Side-chain swaps in a minibinder against an FtsK gamma domain-containing protein

The target is an FtsK gamma domain-containing protein from Candidatus Saccharibacteria.

Target sequence: MVAQPVQLDGKGGVVMDLSEGGDDKFKDAVRVVVERRKASTSMLQTRLGIGYQRAARIIEEMEERGIIGPQNGSKPRDVLISSPEELDELLAES

Starting minibinder sequence: SPERERKEKLIQELANIVLDEELSEEEALAKAKEILGELGFSRVQTNNQLKLVKHAFEDGSKESREATYKSIKRTGRGAVRRMQ

Predicted complex (target, then binder):
Amino acid sequence: MVAQPVQLDGKGGVVMDLSEGGDDKFKDAVRVVVERRKASTSMLQTRLGIGYQRAARIIEEMEERGIIGPQNGSKPRDVLISSPEELDELLAES
Amino acid sequence: SPERERKEKLIQELANIVLDEELSEEEALAKAKEILGELGFSRVQTNNQLKLVKHAFEDGSKESREATYKSIKRTGRGAVRRMQ
């Protein structure tokens, strides 16, 4: 029997951080990126008070979810979400 | 599954657009819209894929097109997984 002890919730919840959408700063980070039209690890470190590795993982997930474009040499990454409405639609897709 | 395999093939075709040096931006976007119409992505995900194609053609460099090719595949496959 694969009974998990008390867990989570929701959707057949599992590992909380992974099941609940990953890093708890992720949505805050996305809002900062869309508001500032800029996606960089240093900005996230400063604005959210997080370390480099955590900021880098958040940036990678944003790209995988189509929020930002790929690395673009020395140029800033493209921010693909144009409006708060698009952001809300994206985050509600879960 | 056959449906997932079909969608992954469409994502590959979409990504191939940014490597096609004979297409203009306008032709690439038209072709991308046709493929995206078959994928069934959300409006936001469809727009994001179109923006990736558009930005790759505006930049035009080999490096940008190759990075965008990989990004289209990664984000497209992620979107397919989330539809499941």
């Amino acid at each position: 029997m694969v009974a998990q002890p008390v867990q989570l919730d929701g959707k057949g919840g599992v590992v909380m951080d992974l099941s609940e959408g990953g890093d708890d700063k992720f949505k805050d980070a996305v809002r900062v990126v869309v508001e500032r039209r800029k996606a960089s690890t240093s900005m996230l470190q400063t604005r959210l008070g997080i370390g480099y590795q955590r900021a880098a993982r958040i940036i990678e997930e944003m790209e995988e979810r189509g929020i930002i474009g790929p690395q673009n040499g020395s140029k800033p990454r493209d921010v693909l979400i144009s409006s708060p409405e698009e952001l809300d639609e994206l985050l509600a897709e879960s | 599954s056959p449906e997932r395999e079909r969608k992954e093939k469409l994502i590959q075709e979409l990504a191939n657009i940014v490597l096609d040096e004979e297409l203009s931006e306008e032709e690439a976007l038209a072709k991308a819209k046709e493929i995206l119409g078959e994928l069934g992505f959300s409006r936001v995900q469809t727009n994001n894929q179109l923006k990736l194609v558009k930005h790759a053609f505006e930049d035009g460099s080999k490096e940008s097109r190759e990075a965008t090719y990989k990004s289209i595949k990664r984000t497209g496959r992620g979107a397919v997984r989330r539809m499941q």

Every structure and every effect on binding described here comes from computation, not from experiment.

The first variant puts Val44His into the starting design, which is our template until something improves on it. Val44, on the binder's third helix, rests against the target's Glu86, Glu89 and Leu90. The variant is predicted to bind far less avidly than the template. No reliable bound arrangement emerges for it, and my reading is that a bulky, polar ring fits badly where a compact hydrocarbon meets the leucine.

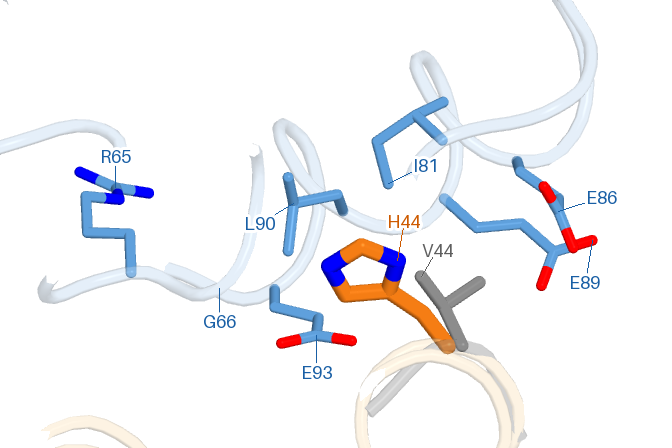
Val44His overlaid on the earlier design's pose near target Glu86, Glu89 and Leu90, with the old side chain gray, the new one orange and target residues blue. Throughout, dashed lines are the polar contacts of just the one model drawn; the text goes by what most predictions agree on, which may be fewer bonds.

Next door, Arg43Gln replaces a binder arginine that forms a salt bridge with target Glu89. Relative to the template, this makes a poorer predicted binder. Gln43 finds no lasting partner, presumably because a shorter, neutral side chain offers little to this acidic helix of the target.

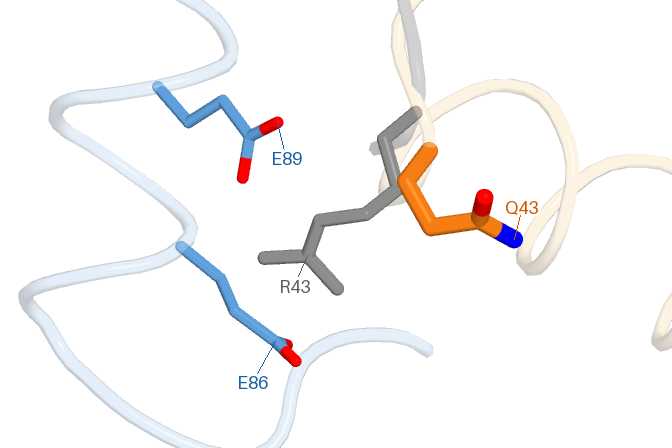
Arg43Gln beside target Glu86 and Glu89.

Thr75Val is on the binder's fourth helix, where the threonine lies against target Glu64 and Gly66. Predicted affinity increases, and this variant becomes the template. Val75 touches the same residues. The swap keeps the branched shape and trades a hydroxyl for a methyl, so the likely benefit is that a polar group with no hydrogen bond to the target no longer has to shed its water.

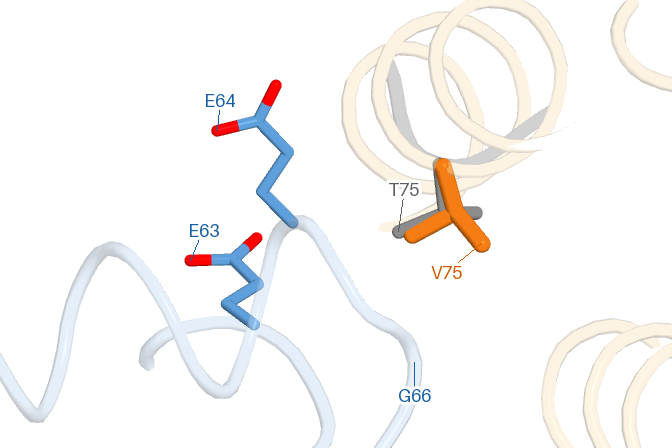
Thr75Val with target Glu63, Glu64 and Gly66.

Lys51Glu and Arg82His come together. The binder's Lys51, on the third helix, lies along target Leu80 and hydrogen-bonds to its backbone and to Ser82, while Arg82, near the binder's end, only grazes target Glu64 and Arg65. This variant is expected to bind much more weakly than the template, and it settles into no convincing complex. I suspect position 51, since glutamate cannot donate those hydrogen bonds and would put negative charge near target Glu86, but neither swap is tried alone.

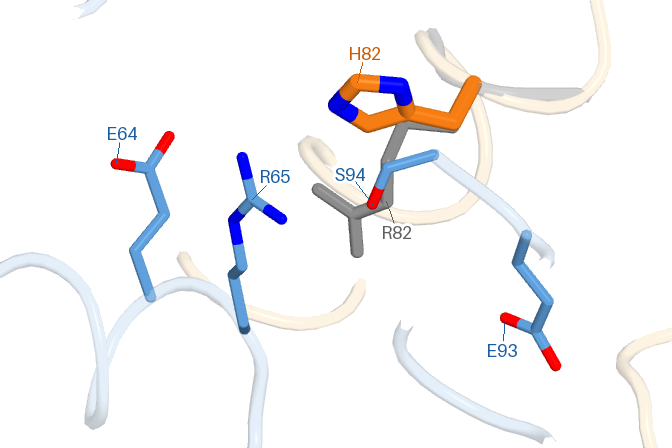
Arg82His overlaid on the earlier design's pose, with target Glu64, Arg65, Glu93 and Ser94.

Ser71Asp changes a serine on the binder's fourth helix that hydrogen-bonds to target Glu63 and sits against target Pro70. The swap makes a much poorer binder in the prediction, with no dependable docking position. The probable trouble is that a hydrogen-bond donor has become a carboxylate, facing another carboxylate at close range.

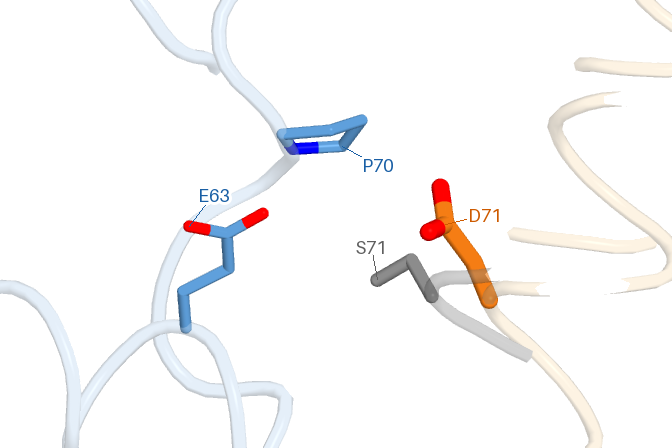
Ser71Asp next to target Glu63 and Pro70.

Ser71Val puts a hydrophobic side chain at that same spot by target Glu63 and Pro70. Computed affinity falls far below the template's, and again the binding mode is uncertain. Valine carries no charge, so repulsion cannot explain both results. What aspartate and valine share is that neither side chain can donate a hydrogen bond to the glutamate, and valine's branching may also crowd the site.

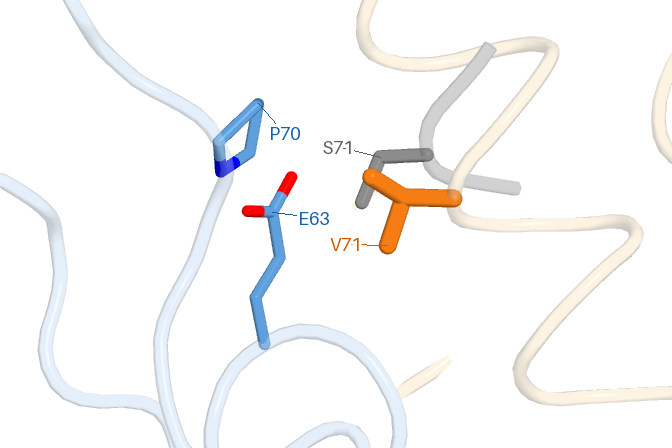
Ser71Val next to target Glu63 and Pro70.

Back on the binder's third helix, His55Asn replaces a histidine that both leans on target Asp78 and hydrogen-bonds to it. The variant is predicted to bind more avidly, and it takes over as the template. Asn55 keeps the hydrogen bond with less bulk. Elsewhere, binder Gln45 picks up a hydrogen bond to the backbone of target Arg65, and binder Arg74 settles against target Glu60. The smaller donor may let the two helices seat a little better.

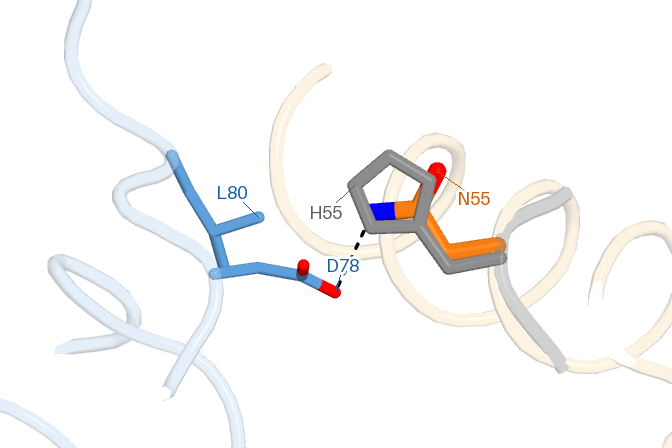
His55Asn with target Asp78 and Leu80.

Arg74Phe alters a residue on the binder's fourth helix that stretches across target Glu60 and Glu64, making a salt bridge to Glu60. Relative to the template, the result is a far poorer predicted binder, for which no trustworthy complex is found. With target Glu63 also close by, this is a strongly acidic patch, and a rigid, uncharged ring is probably a poor substitute for a flexible cation.

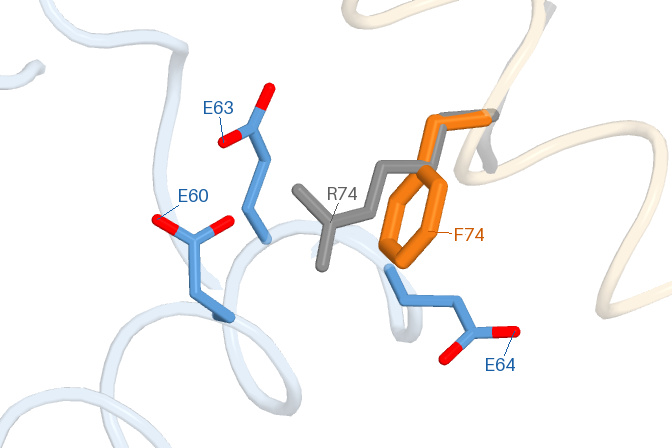
Arg74Phe overlaid on the earlier design's pose, among target Glu60, Glu63 and Glu64.

Glu63Ser concerns the binder's own Glu63, early in its fourth helix, which hydrogen-bonds to the backbone of target Gly73. Predicted affinity matches that of the template, which stays as it is. Ser63 bonds to target Asn72 instead, so one polar contact with this loop seems to serve about as well as another.

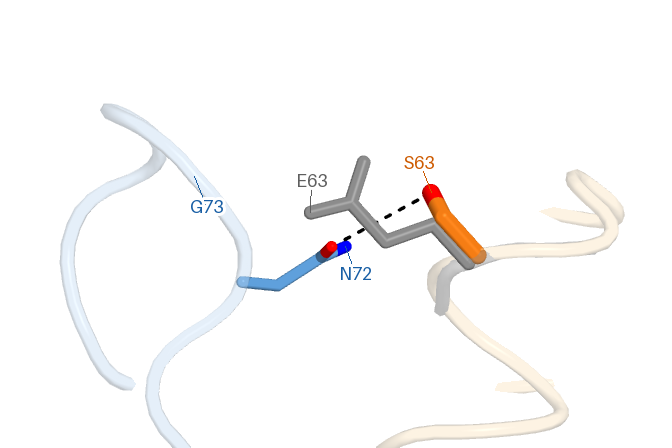
Binder Glu63Ser beside target Asn72 and Gly73.

Asn48Lys lies in the middle of the binder's third helix, where the asparagine hydrogen-bonds to the backbone of target Gly66 and nestles against target Leu80. This variant is expected to bind far less avidly than the template. Lys48 reaches to the backbone of target Arg65 and contacts Gly66 and Ile81, and the interface shifts around it. Binder Arg43 gains a salt bridge to target Glu85, binder Asn47 a hydrogen bond to target Glu86, and binder Val75 a contact with target Arg65. Meanwhile the binder's Gln45, Ser71 and Arg81 lose their bonds to the target's Arg65, Glu63 and Glu64, respectively. Lysine looks too long for the space, and the new contacts apparently do not repay the disturbance.

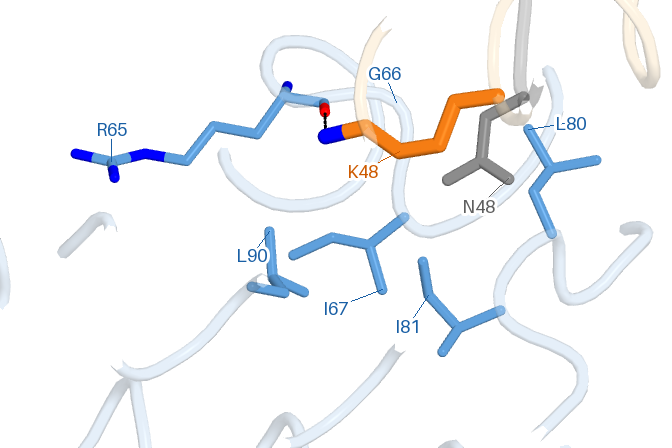
Asn48Lys among target Arg65, Gly66, Ile67, Leu80, Ile81 and Leu90.

Arg81Ala trims a side chain near the end of the binder's fourth helix that forms a salt bridge with target Glu64. The swap gives an equivalent predicted binder and is not kept. Ala81 has no persistent contact, and binder Arg74 no longer rests against target Glu60. An ion pair at the rim probably contributes little, since water competes well for both charges.

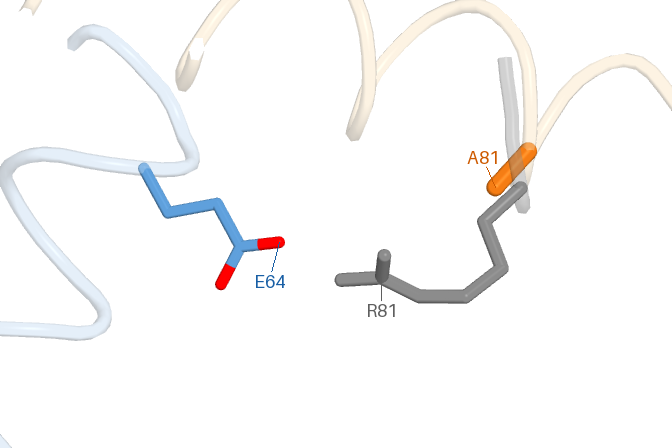
Arg81Ala with target Glu64.

Glu63Arg returns to the binder glutamate that bonds to the backbone of target Gly73, this time reversing its charge. Computed affinity is about level with the template's, so the glutamate remains. Arg63 lies against Gly73, and binder Arg81 loses its salt bridge to target Glu64. With acidic, neutral and basic residues all faring alike, position 63 appears undemanding.

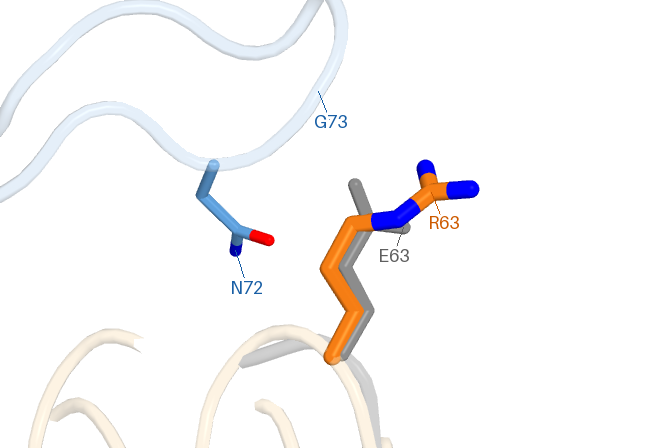
Binder Glu63Arg beside target Asn72 and Gly73.

Met83Gln changes the binder's penultimate residue, which has no regular contact with the target. The variant is expected to bind about as well as the template, and it is set aside. Gln83 stays clear of the target too, which would explain the indifference.

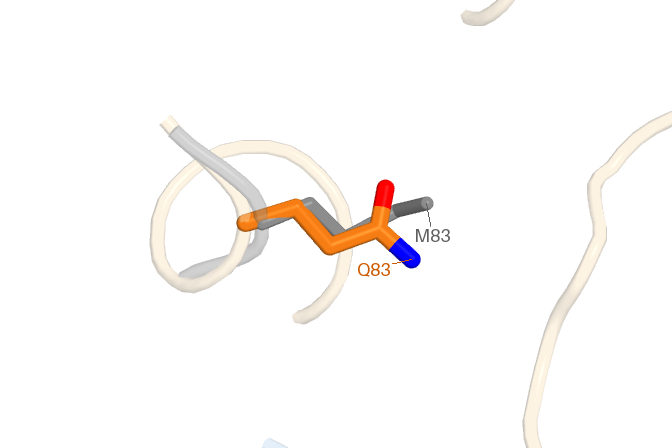
Met83Gln, with no target residue near enough to be drawn.

Ser71Asn and Arg74Lys are paired on the binder's fourth helix. The serine bonds to target Glu63 and touches Pro70, while the arginine spans target Glu60 and Glu64 with its salt bridge to Glu60. Together the swaps make an equivalent binder in the prediction, and the template is unchanged. Asn71 preserves both of the serine's interactions, which fits the idea that this position needs a donor. Lys74 touches only Glu64, while binder Arg81 loses its salt bridge and binder Arg82 moves away from the like charge of target Arg65. Positive charge near the acidic patch may matter more than any particular ion pair, though the two swaps could be offsetting each other.

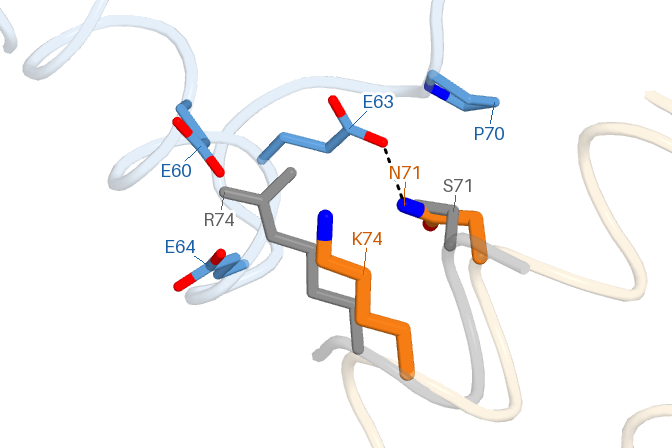
Ser71Asn and Arg74Lys with target Glu60, Glu63, Glu64 and Pro70.

Ser42Thr sits in the loop before the binder's third helix, where the serine touches and hydrogen-bonds to target Glu93. Predicted affinity is essentially unchanged, and serine is retained. Thr42 makes the same contacts, although binder Gln45 loses its bond to the backbone of target Arg65 and binder Arg74 eases off target Glu60. The shared hydroxyl seems sufficient, and the extra methyl brings no evident benefit.

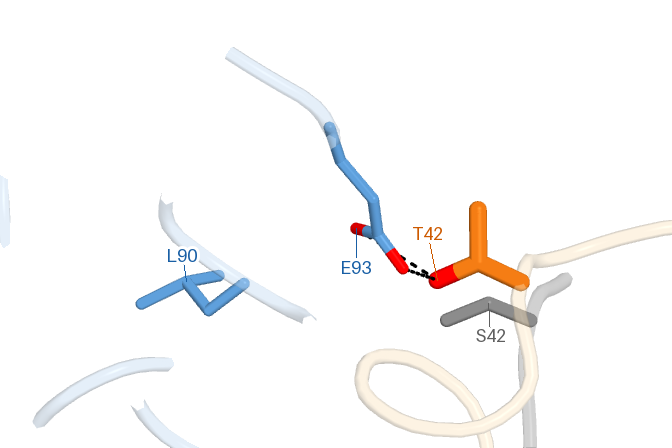
Ser42Thr near target Leu90 and Glu93.

Gly78Ala adds a methyl group to the binder's fourth helix, at a glycine that only brushes target Glu64. This variant is predicted to bind more avidly and becomes the template. Ala78 now sits properly against Glu64, though binder Arg74 gives up its close packing with target Glu60. The methyl probably fills a small gap, and alanine should also steady a helix better than glycine does.

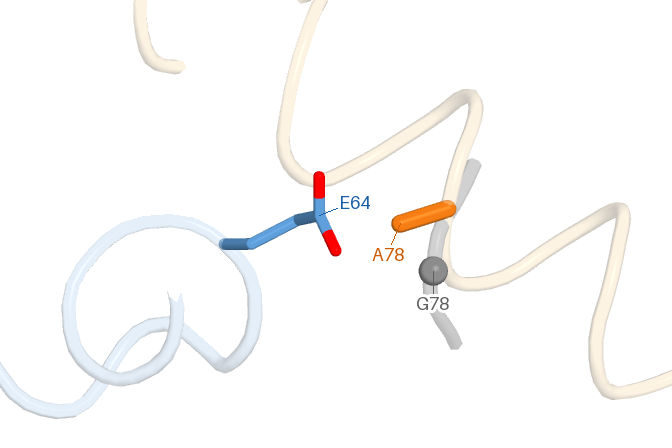
Gly78Ala with target Glu64.

Glu38Lys and Gln45Leu arrive together. Glu38, on the binder's second helix, makes no sustained contact with the target, and Gln45, on the third, just skims target Glu93 in the current template. Relative to that template, the pair makes a better predicted binder, and both swaps are carried forward. Lys38 still has no steady partner, and Leu45 lightly touches target Arg65 and Gly66, so the contacts explain little. A more positive binder might suit this acidic surface, or leucine might favor the helix, but the effects cannot be separated.

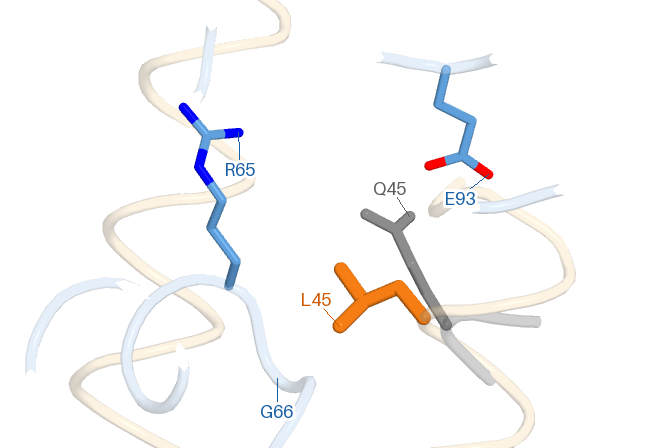
Gln45Leu near target Arg65, Gly66 and Glu93.

That variant is the best design overall. It carries Glu38Lys, Gln45Leu, His55Asn, Thr75Val and Gly78Ala, has a confidently modelled interface, and is predicted to bind far better than the starting design.

Final sequence: SPERERKEKLIQELANIVLDEELSEEEALAKAKEILGKLGFSRVLTNNQLKLVKNAFEDGSKESREATYKSIKRVGRAAVRRMQ

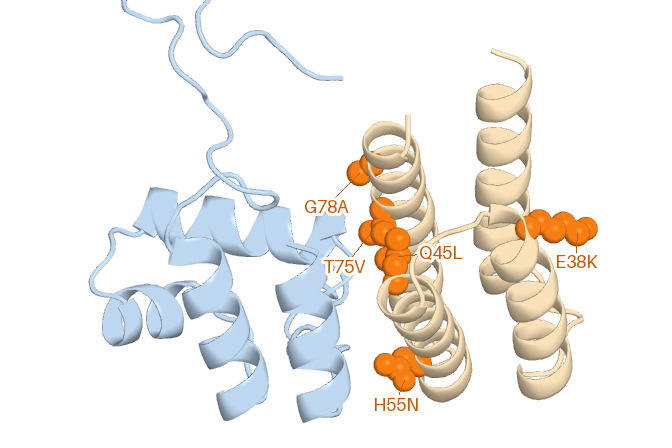
The whole final complex, with the target pale blue, the binder pale orange and the side chains that differ from the start shown as orange spheres.

For this target, the predictions favor a binder whose third and fourth helices fit closely over the surface around the target's Gly66, Pro70 and Leu80, with positive charges facing the glutamates on either side. On the third helix, that means arginine at 43 for target Glu89, a compact hydrophobe at 44 against target Leu90, and short amides at 48 and 55 for the target's Gly66 backbone and Asp78. Lysine at 51, bonding to target Leu80, Ser82 and Glu86, is worth keeping, though it is never changed alone. On the fourth helix, the predictions favor a small neutral donor at 71 for target Glu63, a flexible cation at 74 over the acidic patch, and valine at 75 and alanine at 78 against target Glu64.

Binder positions 63, 81 and 83 tolerate the swaps tried, and 42 accepts either serine or threonine. The things to avoid, on these predictions, are a ring at 44 or 74, a long side chain at 48, loss of the charge at 43, a residue that cannot donate a hydrogen bond at 71, and probably an acid at 51.